Mutations in an antibody Fv designed against UPF0235 protein BHW56_01470

The target was UPF0235 protein BHW56_01470, from Alphaproteobacteria.

Target sequence: MFYDTVAEGYVLRIRVTPNASKCGVSGTFSDSIGAVFLKISLISVPEKGKANQELIKYLAKTLHENKGSFSLLSGETDRCKKIFLQTAHSPETEEKLRQMEKMS

Starting Fv, with heavy (H:) and light (L:) chains each numbered sequentially: VH: EVQLVESGGDLVKPGGSLKLSCAASGFTISDYNMSWVRQTPDKRLEWVATISASGGFIYYPDTVKGRFTISRDNAKNTLYLQMSSLKSEDTAMYYCTRQPIVNGDDDPDRGYWGQGTSVTVSS VL: NIMMTQSPSSLAVSAGEKVTMNCKSSQSVLESEKDLINRAWYQQKPGQSPKLLIYWASNRDSGVPDRFTGSGSGTDFTLTISSVQTEDLAVYYCHQSRPFSNWTFGGGTKLEIK

Predicted starting complex, target first:
């Protein structure tokens, strides 16, 4: 799973591909220690927060959450990101997250 | 331009009540996590309350829990702090603040603080 | 309750000098929660409201000069000003929080320019 459930919501592992021809989920990626990332292509160039703005806008729209519910926790590389989504746990949100993983 | 304008600060007696307002302009208040932070006369900063962008999460420290209520009116783009059972230690400058959405440099979603409104609780 | 110890409480330096301020939290952070702890620094110039400088330990807020550097993790974190300017006269506050709650501020460091 590309996400972990935490007390106040979910932590998402995302790998971005900026400067792409279209925005959307493009599959999954597993790193060398088995951590699963959701791959997301972004149209924006990788500079001055543009890719991050597009990413949060895409996630907010797709998950039907306010953009303010998302926080970028860390980027261990420019492309690999951890994002906190603060939302009440719900079967509906978890289903949307699982469906995103299958969109590849 | 983003602006946050606090109002409603006053001199009140212990045990009294007061409602602070924070008028927001240049952004939609429900897109952001909003907080109240106060600065006491000795210049210490103390967090008072937070309401999440969704409105589904509301937080208070123990020092004000049960006495203060954060709320907002999205149609008026305004944040509120209802204070009751006021004590002398609630005397402070009260700031409204918009929390940033963490996106990077040149991000229009950065944090902002208002100018503050003064509350004095004294007999 | 979490206590934040900030040091020094005040200092005076000449323009161009390097300054380091430190903050220490009284609370150990659970391993499962370490990624959810925001570490921040605020600047308050005389007569003004506080302004965010650093968040998530080392990220500058928009418009903050690169002479301001945040670092650290766990219970200890620092703010460094590599070459102090006269406009840096302010009180600096460290801050620790969960993303939206449990905000704790240090007592402040007053920076004066000789």

All structures and binding changes described here were predicted by computation, not observed in experiments.

What happened to predicted binding with H:p.Ser54His was that it went down. In the starting design, which served as the first reference, this CDR-H2 serine only grazed target Asn66 and Ser69. The variant could not be placed reliably on the target, so a lack of room for the larger ring was only a possible explanation.

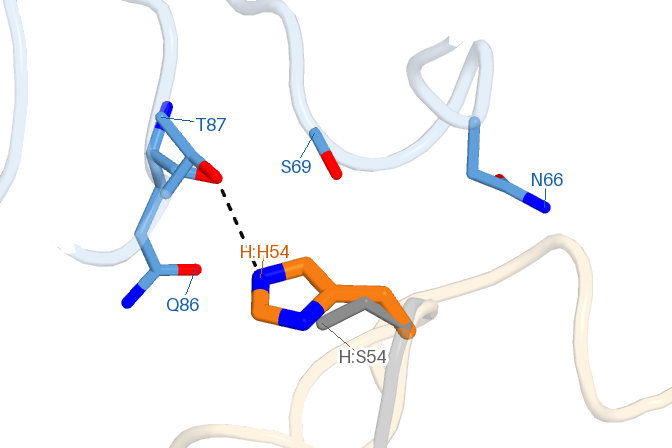
H:p.Ser54His beside target Asn66, Ser69, Gln86 and Thr87, with the old side chain gray, the new one orange and target residues blue. Dashes in these pictures mark polar contacts in a single prediction; the description keeps to bonds found in a majority of the models.

With H:p.Phe57Leu in place, the binder was predicted to underperform the reference. The CDR-H2 phenylalanine had rested against target Gln86 and Thr87, where a strand runs into a loop. Leucine kept the hydrophobicity but gave up the broad, flat face, which may have mattered, although the modelled complex was too uncertain to tell.

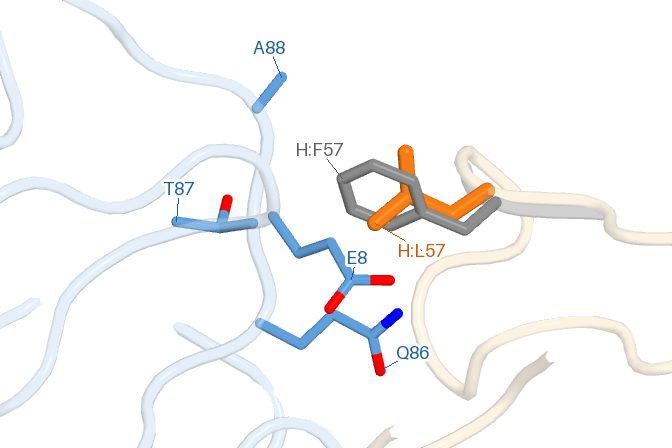
H:p.Phe57Leu with target Glu8, Gln86, Thr87 and Ala88.

The variant carrying H:p.Tyr59Phe was computed to be destabilizing for binding. This CDR-H2 tyrosine had packed against target Glu8 and hydrogen-bonded to both Glu8 and Gln86. No dependable structure emerged, but since the mutation removed only the hydroxyl, those hydrogen bonds were the likely loss.

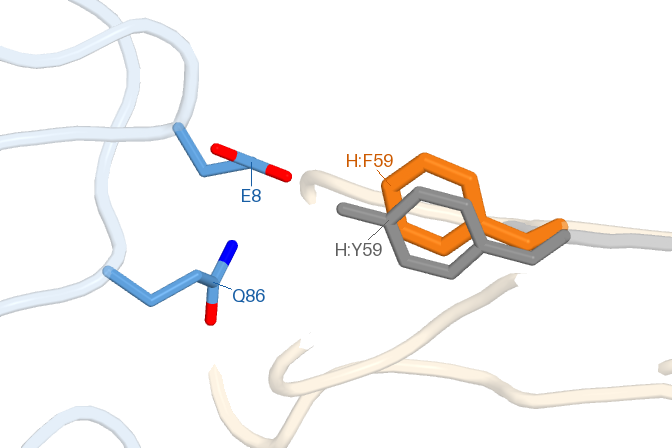
H:p.Tyr59Phe with target Glu8 and Gln86.

With H:p.Phe57Tyr and L:p.Leu36Phe together, predicted binding fell. H:Phe57 had lain against target Gln86 and Thr87, and L:Leu36, in CDR-L1, against the strand residues Leu73 and Phe84. Both mutations added bulk at existing contacts, but the variant's placement was unreliable and neither could be blamed alone.

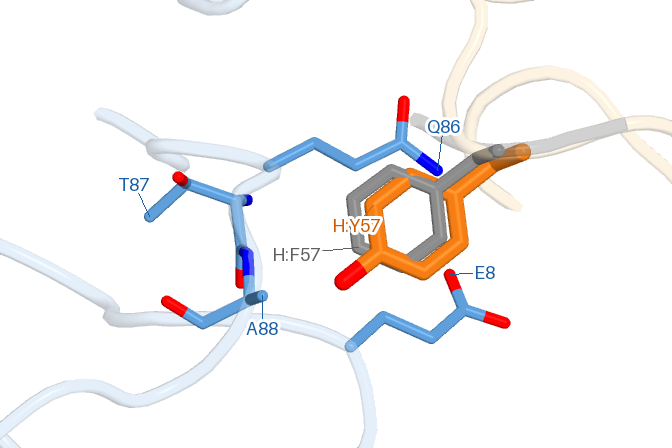
H:p.Phe57Tyr with target Glu8, Gln86, Thr87 and Ala88.

With H:p.Tyr32Ser, the binder was predicted to outperform the reference, and the mutation was carried forward. The CDR-H1 tyrosine had only brushed target Lys67, and serine made no lasting contact. L:Trp56 gained a hydrogen bond to the backbone of target Leu72, while H:Asp31 lost its hold on Lys67 and Gly68, and H:Ala53 its backbone hydrogen bond to Asn66. This exchange did not clearly explain the improvement.

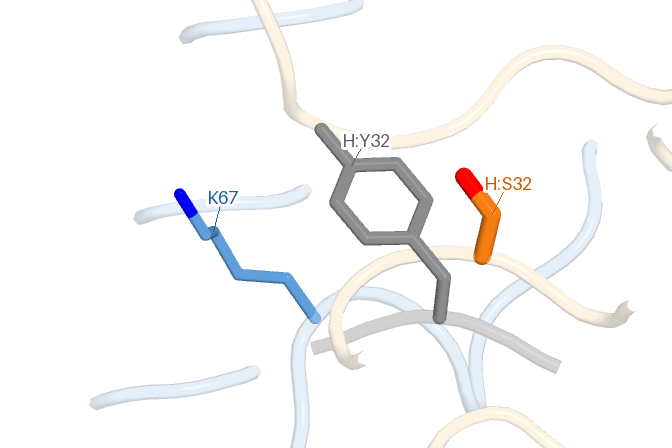
H:p.Tyr32Ser with target Lys67.

The mutation L:p.Pro99Thr was predicted to stabilize binding and joined the reference. In CDR-L3, threonine packed against target Phe84 just as proline had. Elsewhere, H:Val102 gained contact with target Ile56, while H:Asn33 lost its hydrogen bond to the Gly68 backbone, L:Tyr55 its bond to Glu76, and L:Leu36 its packing on Leu73. Removing proline's backbone constraint may have let the loop settle differently, but the contacts gave no clear reason.

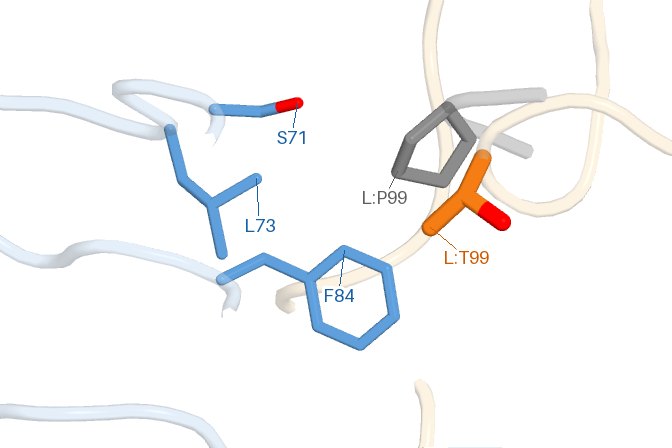
L:p.Pro99Thr with target Ser71, Leu73 and Phe84.

When H:p.Phe57Leu was tried on this updated reference, predicted binding dropped sharply. Phenylalanine had by now been covering target Glu8 as well as Gln86 and Thr87, whereas leucine touched Gln86, Thr87 and Ala88. Nearby H:Tyr59 lost both its packing and its hydrogen bond with Glu8. New contacts from H:Asn33 to Gln86 and from L:Arg98 to Glu8 did not compensate. The phenyl ring thus seemed to help hold Glu8 and H:Tyr59 together, a role leucine could not fill.

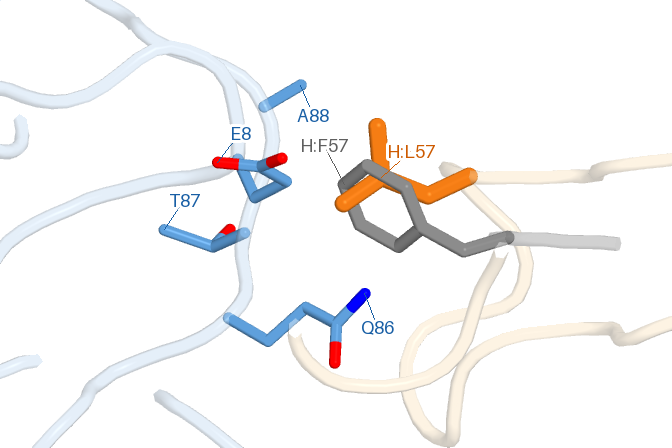
H:p.Phe57Leu with target Glu8, Gln86, Thr87 and Ala88.

With H:p.Pro108Glu in place, the binder outperformed the reference in the prediction, and this mutation was also kept. Neither residue made steady contact with the target from this CDR-H3 position. However, H:Asn103 gained a backbone hydrogen bond to target Gln53, and L:Tyr55 recovered its bond to Glu76. The benefit may have been indirect, through a freer loop or added negative charge facing a lysine-rich surface.

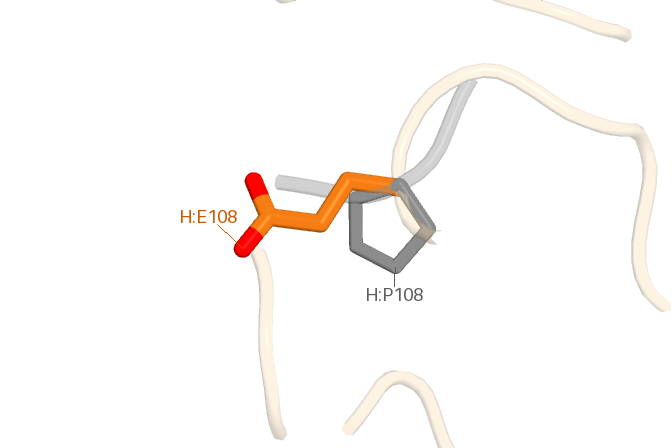
H:p.Pro108Glu, with no target residue near enough to be drawn.

The variant combining H:p.Ser32Tyr and H:p.Asn103Ser was computed to stabilize binding and became the reference. The restored tyrosine now packed against target Lys67 and hydrogen-bonded to it, where serine had made no steady contact. H:Ser30 regained its backbone hydrogen bond to Asn66, and H:Asp31 its contacts with Lys67 and Gly68. In CDR-H3, H:Ser103 only skimmed target Gly49 and Glu76, giving up the backbone bond that asparagine had made to Gln53. Contacts from H:Val102 to Ile56, L:Tyr55 to Glu76 and L:Phe100 to Phe84 also disappeared. Neither mutation could take sole credit, and since removing this tyrosine had helped earlier, its value probably depended on the surrounding loops.

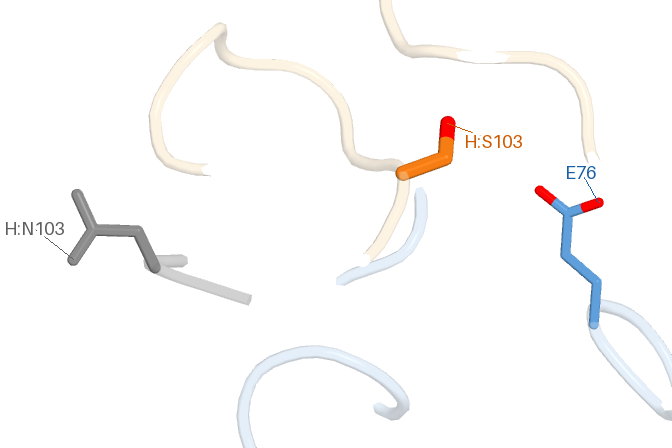
H:p.Asn103Ser with target Glu76, the old binder laid onto the new pose.

What happened to predicted binding with H:p.Gly104Asn was that it stayed about level, so the reference stood. The CDR-H3 glycine had lain at the fringe of target Lys48, Gly49 and Gln53. Asparagine packed on Gly49 and hydrogen-bonded to Gln53, as did H:Glu108 to the latter, but H:Asp106 lost its own bond to Gln53. The glutamine appeared to have changed partners without net gain.

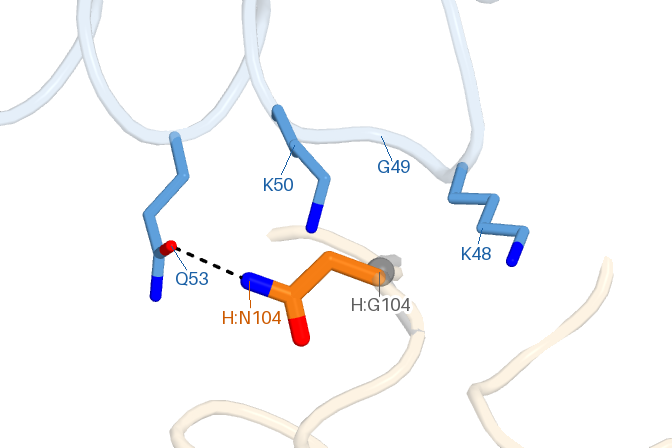
H:p.Gly104Asn with target Lys48, Gly49, Lys50 and Gln53.

With H:p.Gly104Glu and L:p.Thr99Asn, the binder was predicted to fall far short of the reference. The first put a long acidic side chain near target Lys48, Gly49 and Gln53, and the second replaced the threonine resting on Phe84. Asparagine lacks threonine's methyl group and might suit an aromatic neighbour less well, but no trustworthy complex was obtained and the two effects could not be separated.

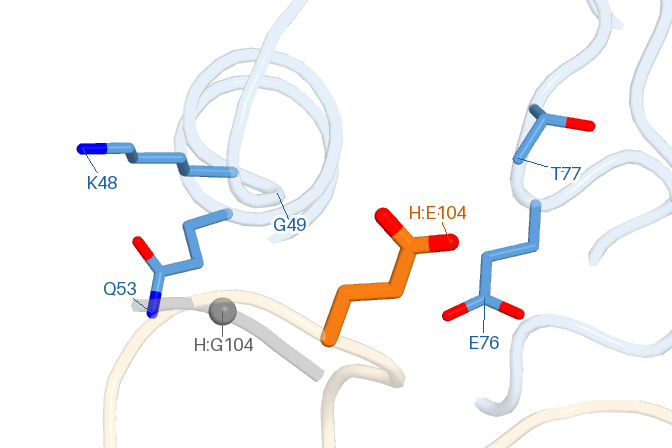
H:p.Gly104Glu with target Lys48, Gly49, Gln53, Glu76 and Thr77, the variant laid onto the earlier design's pose.

The mutation H:p.Gly104Ala was computed to be roughly neutral for binding and was not retained. Alanine turned glycine's glancing approach into packing against target Gly49 and Gln53, and L:Arg98 gained a salt bridge with Glu8. There seemed to be room for a methyl group, but the extra contacts brought no evident benefit.

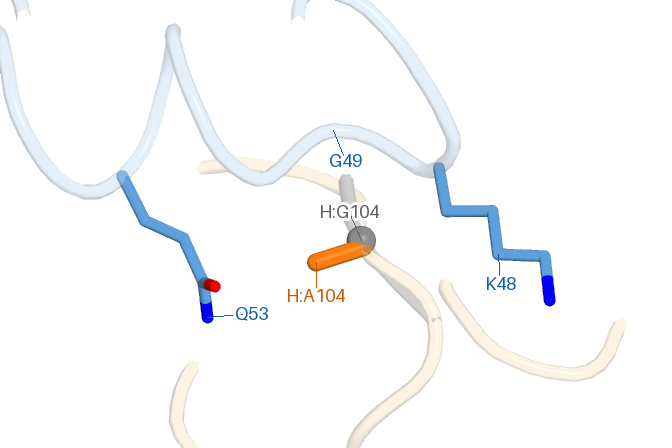
H:p.Gly104Ala with target Lys48, Gly49 and Gln53.

With H:p.Tyr32Arg and L:p.Asp35Asn, predicted binding went down steeply. H:Tyr32 had engaged target Lys67, and L:Asp35 in CDR-L1 had formed a salt bridge with Lys82, but neither replacement kept steady contact. H:Asp31 and H:Asn33 also let go of the Lys67 and Gly68 patch, while L:Lys34 picked up target Ala7, and L:Leu36 picked up Val11 and Leu73. Adding a positive charge near one lysine and removing a negative charge from another were both plausible causes, though neither was tested alone.

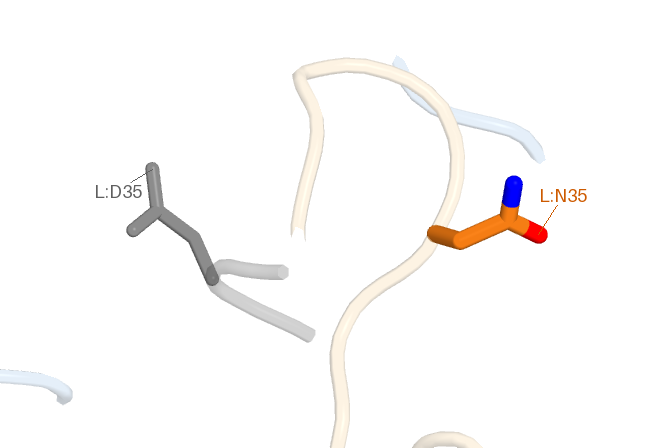
L:p.Asp35Asn, the old binder laid onto the new pose, with no target residue near enough to be drawn.

With H:p.Ser30Tyr and H:p.Phe57Asn in place, the binder was expected to underperform the reference by a wide margin. H:Ser30 in CDR-H1 had made a backbone hydrogen bond to target Asn66, and H:Phe57 had covered Glu8, Gln86 and Thr87. The variant's position on the target was unresolved. Losing the ring at H:57 fitted the earlier leucine results, but the bulky tyrosine could also have contributed.

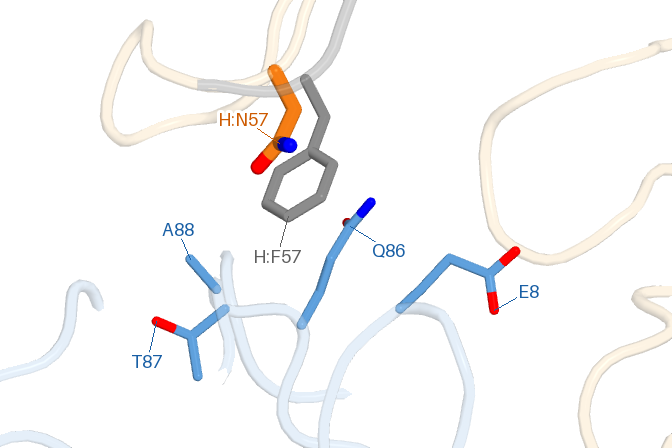
H:p.Phe57Asn with target Glu8, Gln86, Thr87 and Ala88.

The variant with L:p.Phe100Gln was predicted to be about neutral for binding, leaving the reference unchanged. The CDR-L3 phenylalanine had packed against target Gln86, and glutamine hydrogen-bonded to it instead. A glutamine side chain offers both a surface to pack on and an amide to pair with, and here either use appeared to serve.

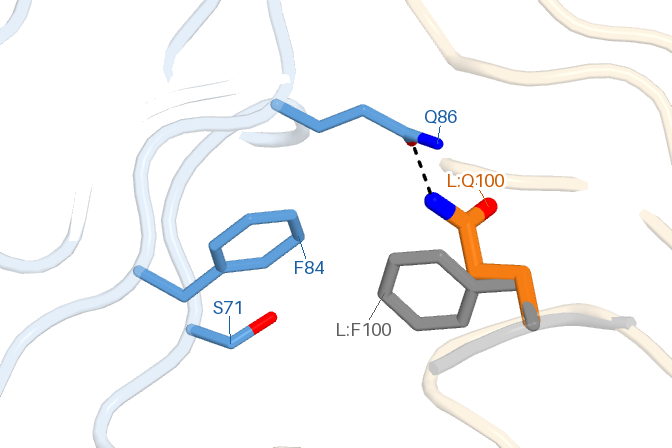
L:p.Phe100Gln with target Ser71, Phe84 and Gln86.

What happened to predicted binding with H:p.Asp106Leu was that it declined. The CDR-H3 aspartate had hydrogen-bonded to target Gln53, whereas leucine could only pack against Gly49 and Gln53. H:Asp105 also lost its backbone hydrogen bond with target Lys48, and H:Tyr32 its contacts with Lys67. A hydrophobic residue seemed a poor substitute on this polar surface, with effects reaching beyond its own loop.

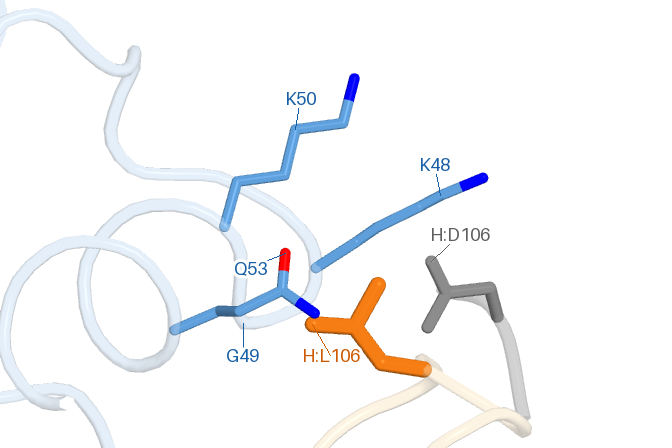
H:p.Asp106Leu with target Lys48, Gly49, Lys50 and Gln53.

With H:p.Gly104Asp, the binder roughly matched the reference in the prediction, and the mutation was not kept. Unlike glycine, aspartate packed on target Gly49 and hydrogen-bonded to Gln53. L:Arg98 gained a salt bridge with Glu8, but H:Asp106 lost its bond to Gln53 and H:Val102 its packing on Asn52. As with asparagine, one contact seemed to replace another. This tolerance also argued against charge alone as the problem in the earlier H:Glu104 variant.

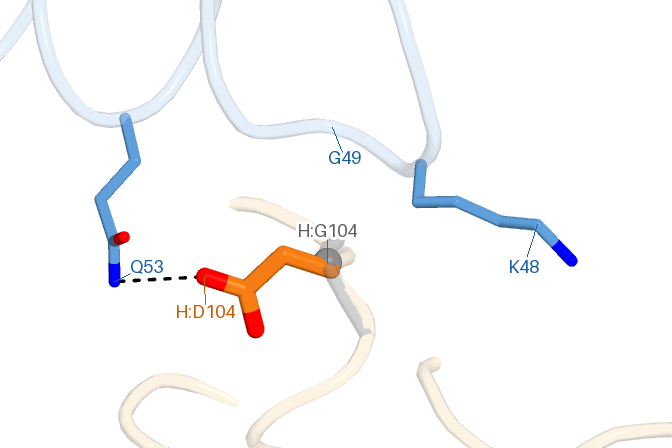
H:p.Gly104Asp with target Lys48, Gly49 and Gln53.

The best design overall carried H:p.Asn103Ser, H:p.Pro108Glu and L:p.Pro99Thr, with H:Tyr32 back in its original place. It was predicted to bind far better than the starting Fv, and its interface was modelled with confidence.

Final sequence: VH: EVQLVESGGDLVKPGGSLKLSCAASGFTISDYNMSWVRQTPDKRLEWVATISASGGFIYYPDTVKGRFTISRDNAKNTLYLQMSSLKSEDTAMYYCTRQPIVSGDDDEDRGYWGQGTSVTVSS VL: NIMMTQSPSSLAVSAGEKVTMNCKSSQSVLESEKDLINRAWYQQKPGQSPKLLIYWASNRDSGVPDRFTGSGSGTDFTLTISSVQTEDLAVYYCHQSRTFSNWTFGGGTKLEIK

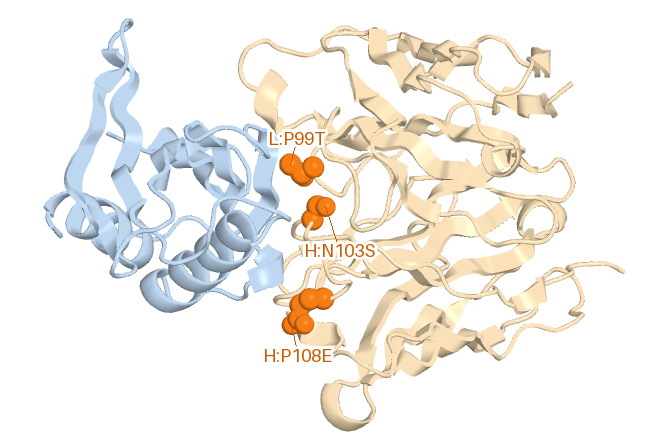
The whole final complex, with the target pale blue, the binder pale orange and side chains that differ from the start as orange spheres.

Taken together, the predictions favored an aromatic pair against target Glu8, Gln86 and Thr87: phenylalanine at H:57 for its flat surface and tyrosine at H:59 for its hydroxyl. On the target's strands, the best design placed L:Leu36 against Val6 and Phe84, L:Thr99 against Phe84, and L:Trp56 against Ser71 and Leu73. Threonine was preferred to proline at L:99, while L:100 accepted either phenylalanine or glutamine.

The predictions also favored acidic and polar partners around the target's lysines. In the final model, H:Glu108 and H:Asp109 formed salt bridges with Lys67, H:Asp105 with Lys50, and L:Asp35 with Lys82. CDR-H1 residues H:Ser30 to H:Asn33 held target Asn66, Lys67 and Gly68, although the preference at H:32 depended on context. Target Gln53 appeared to want a hydrogen-bonding partner, supplied by H:Asp106, and small side chains at H:104 were tolerated without gain.

The changes to avoid, by these predictions, were leucine at H:57 or H:106, phenylalanine at H:59 and histidine at H:54. Arginine at H:32 and loss of the charge at L:35 also warranted caution, though, like the other unfavorable pairs, they were only tested together.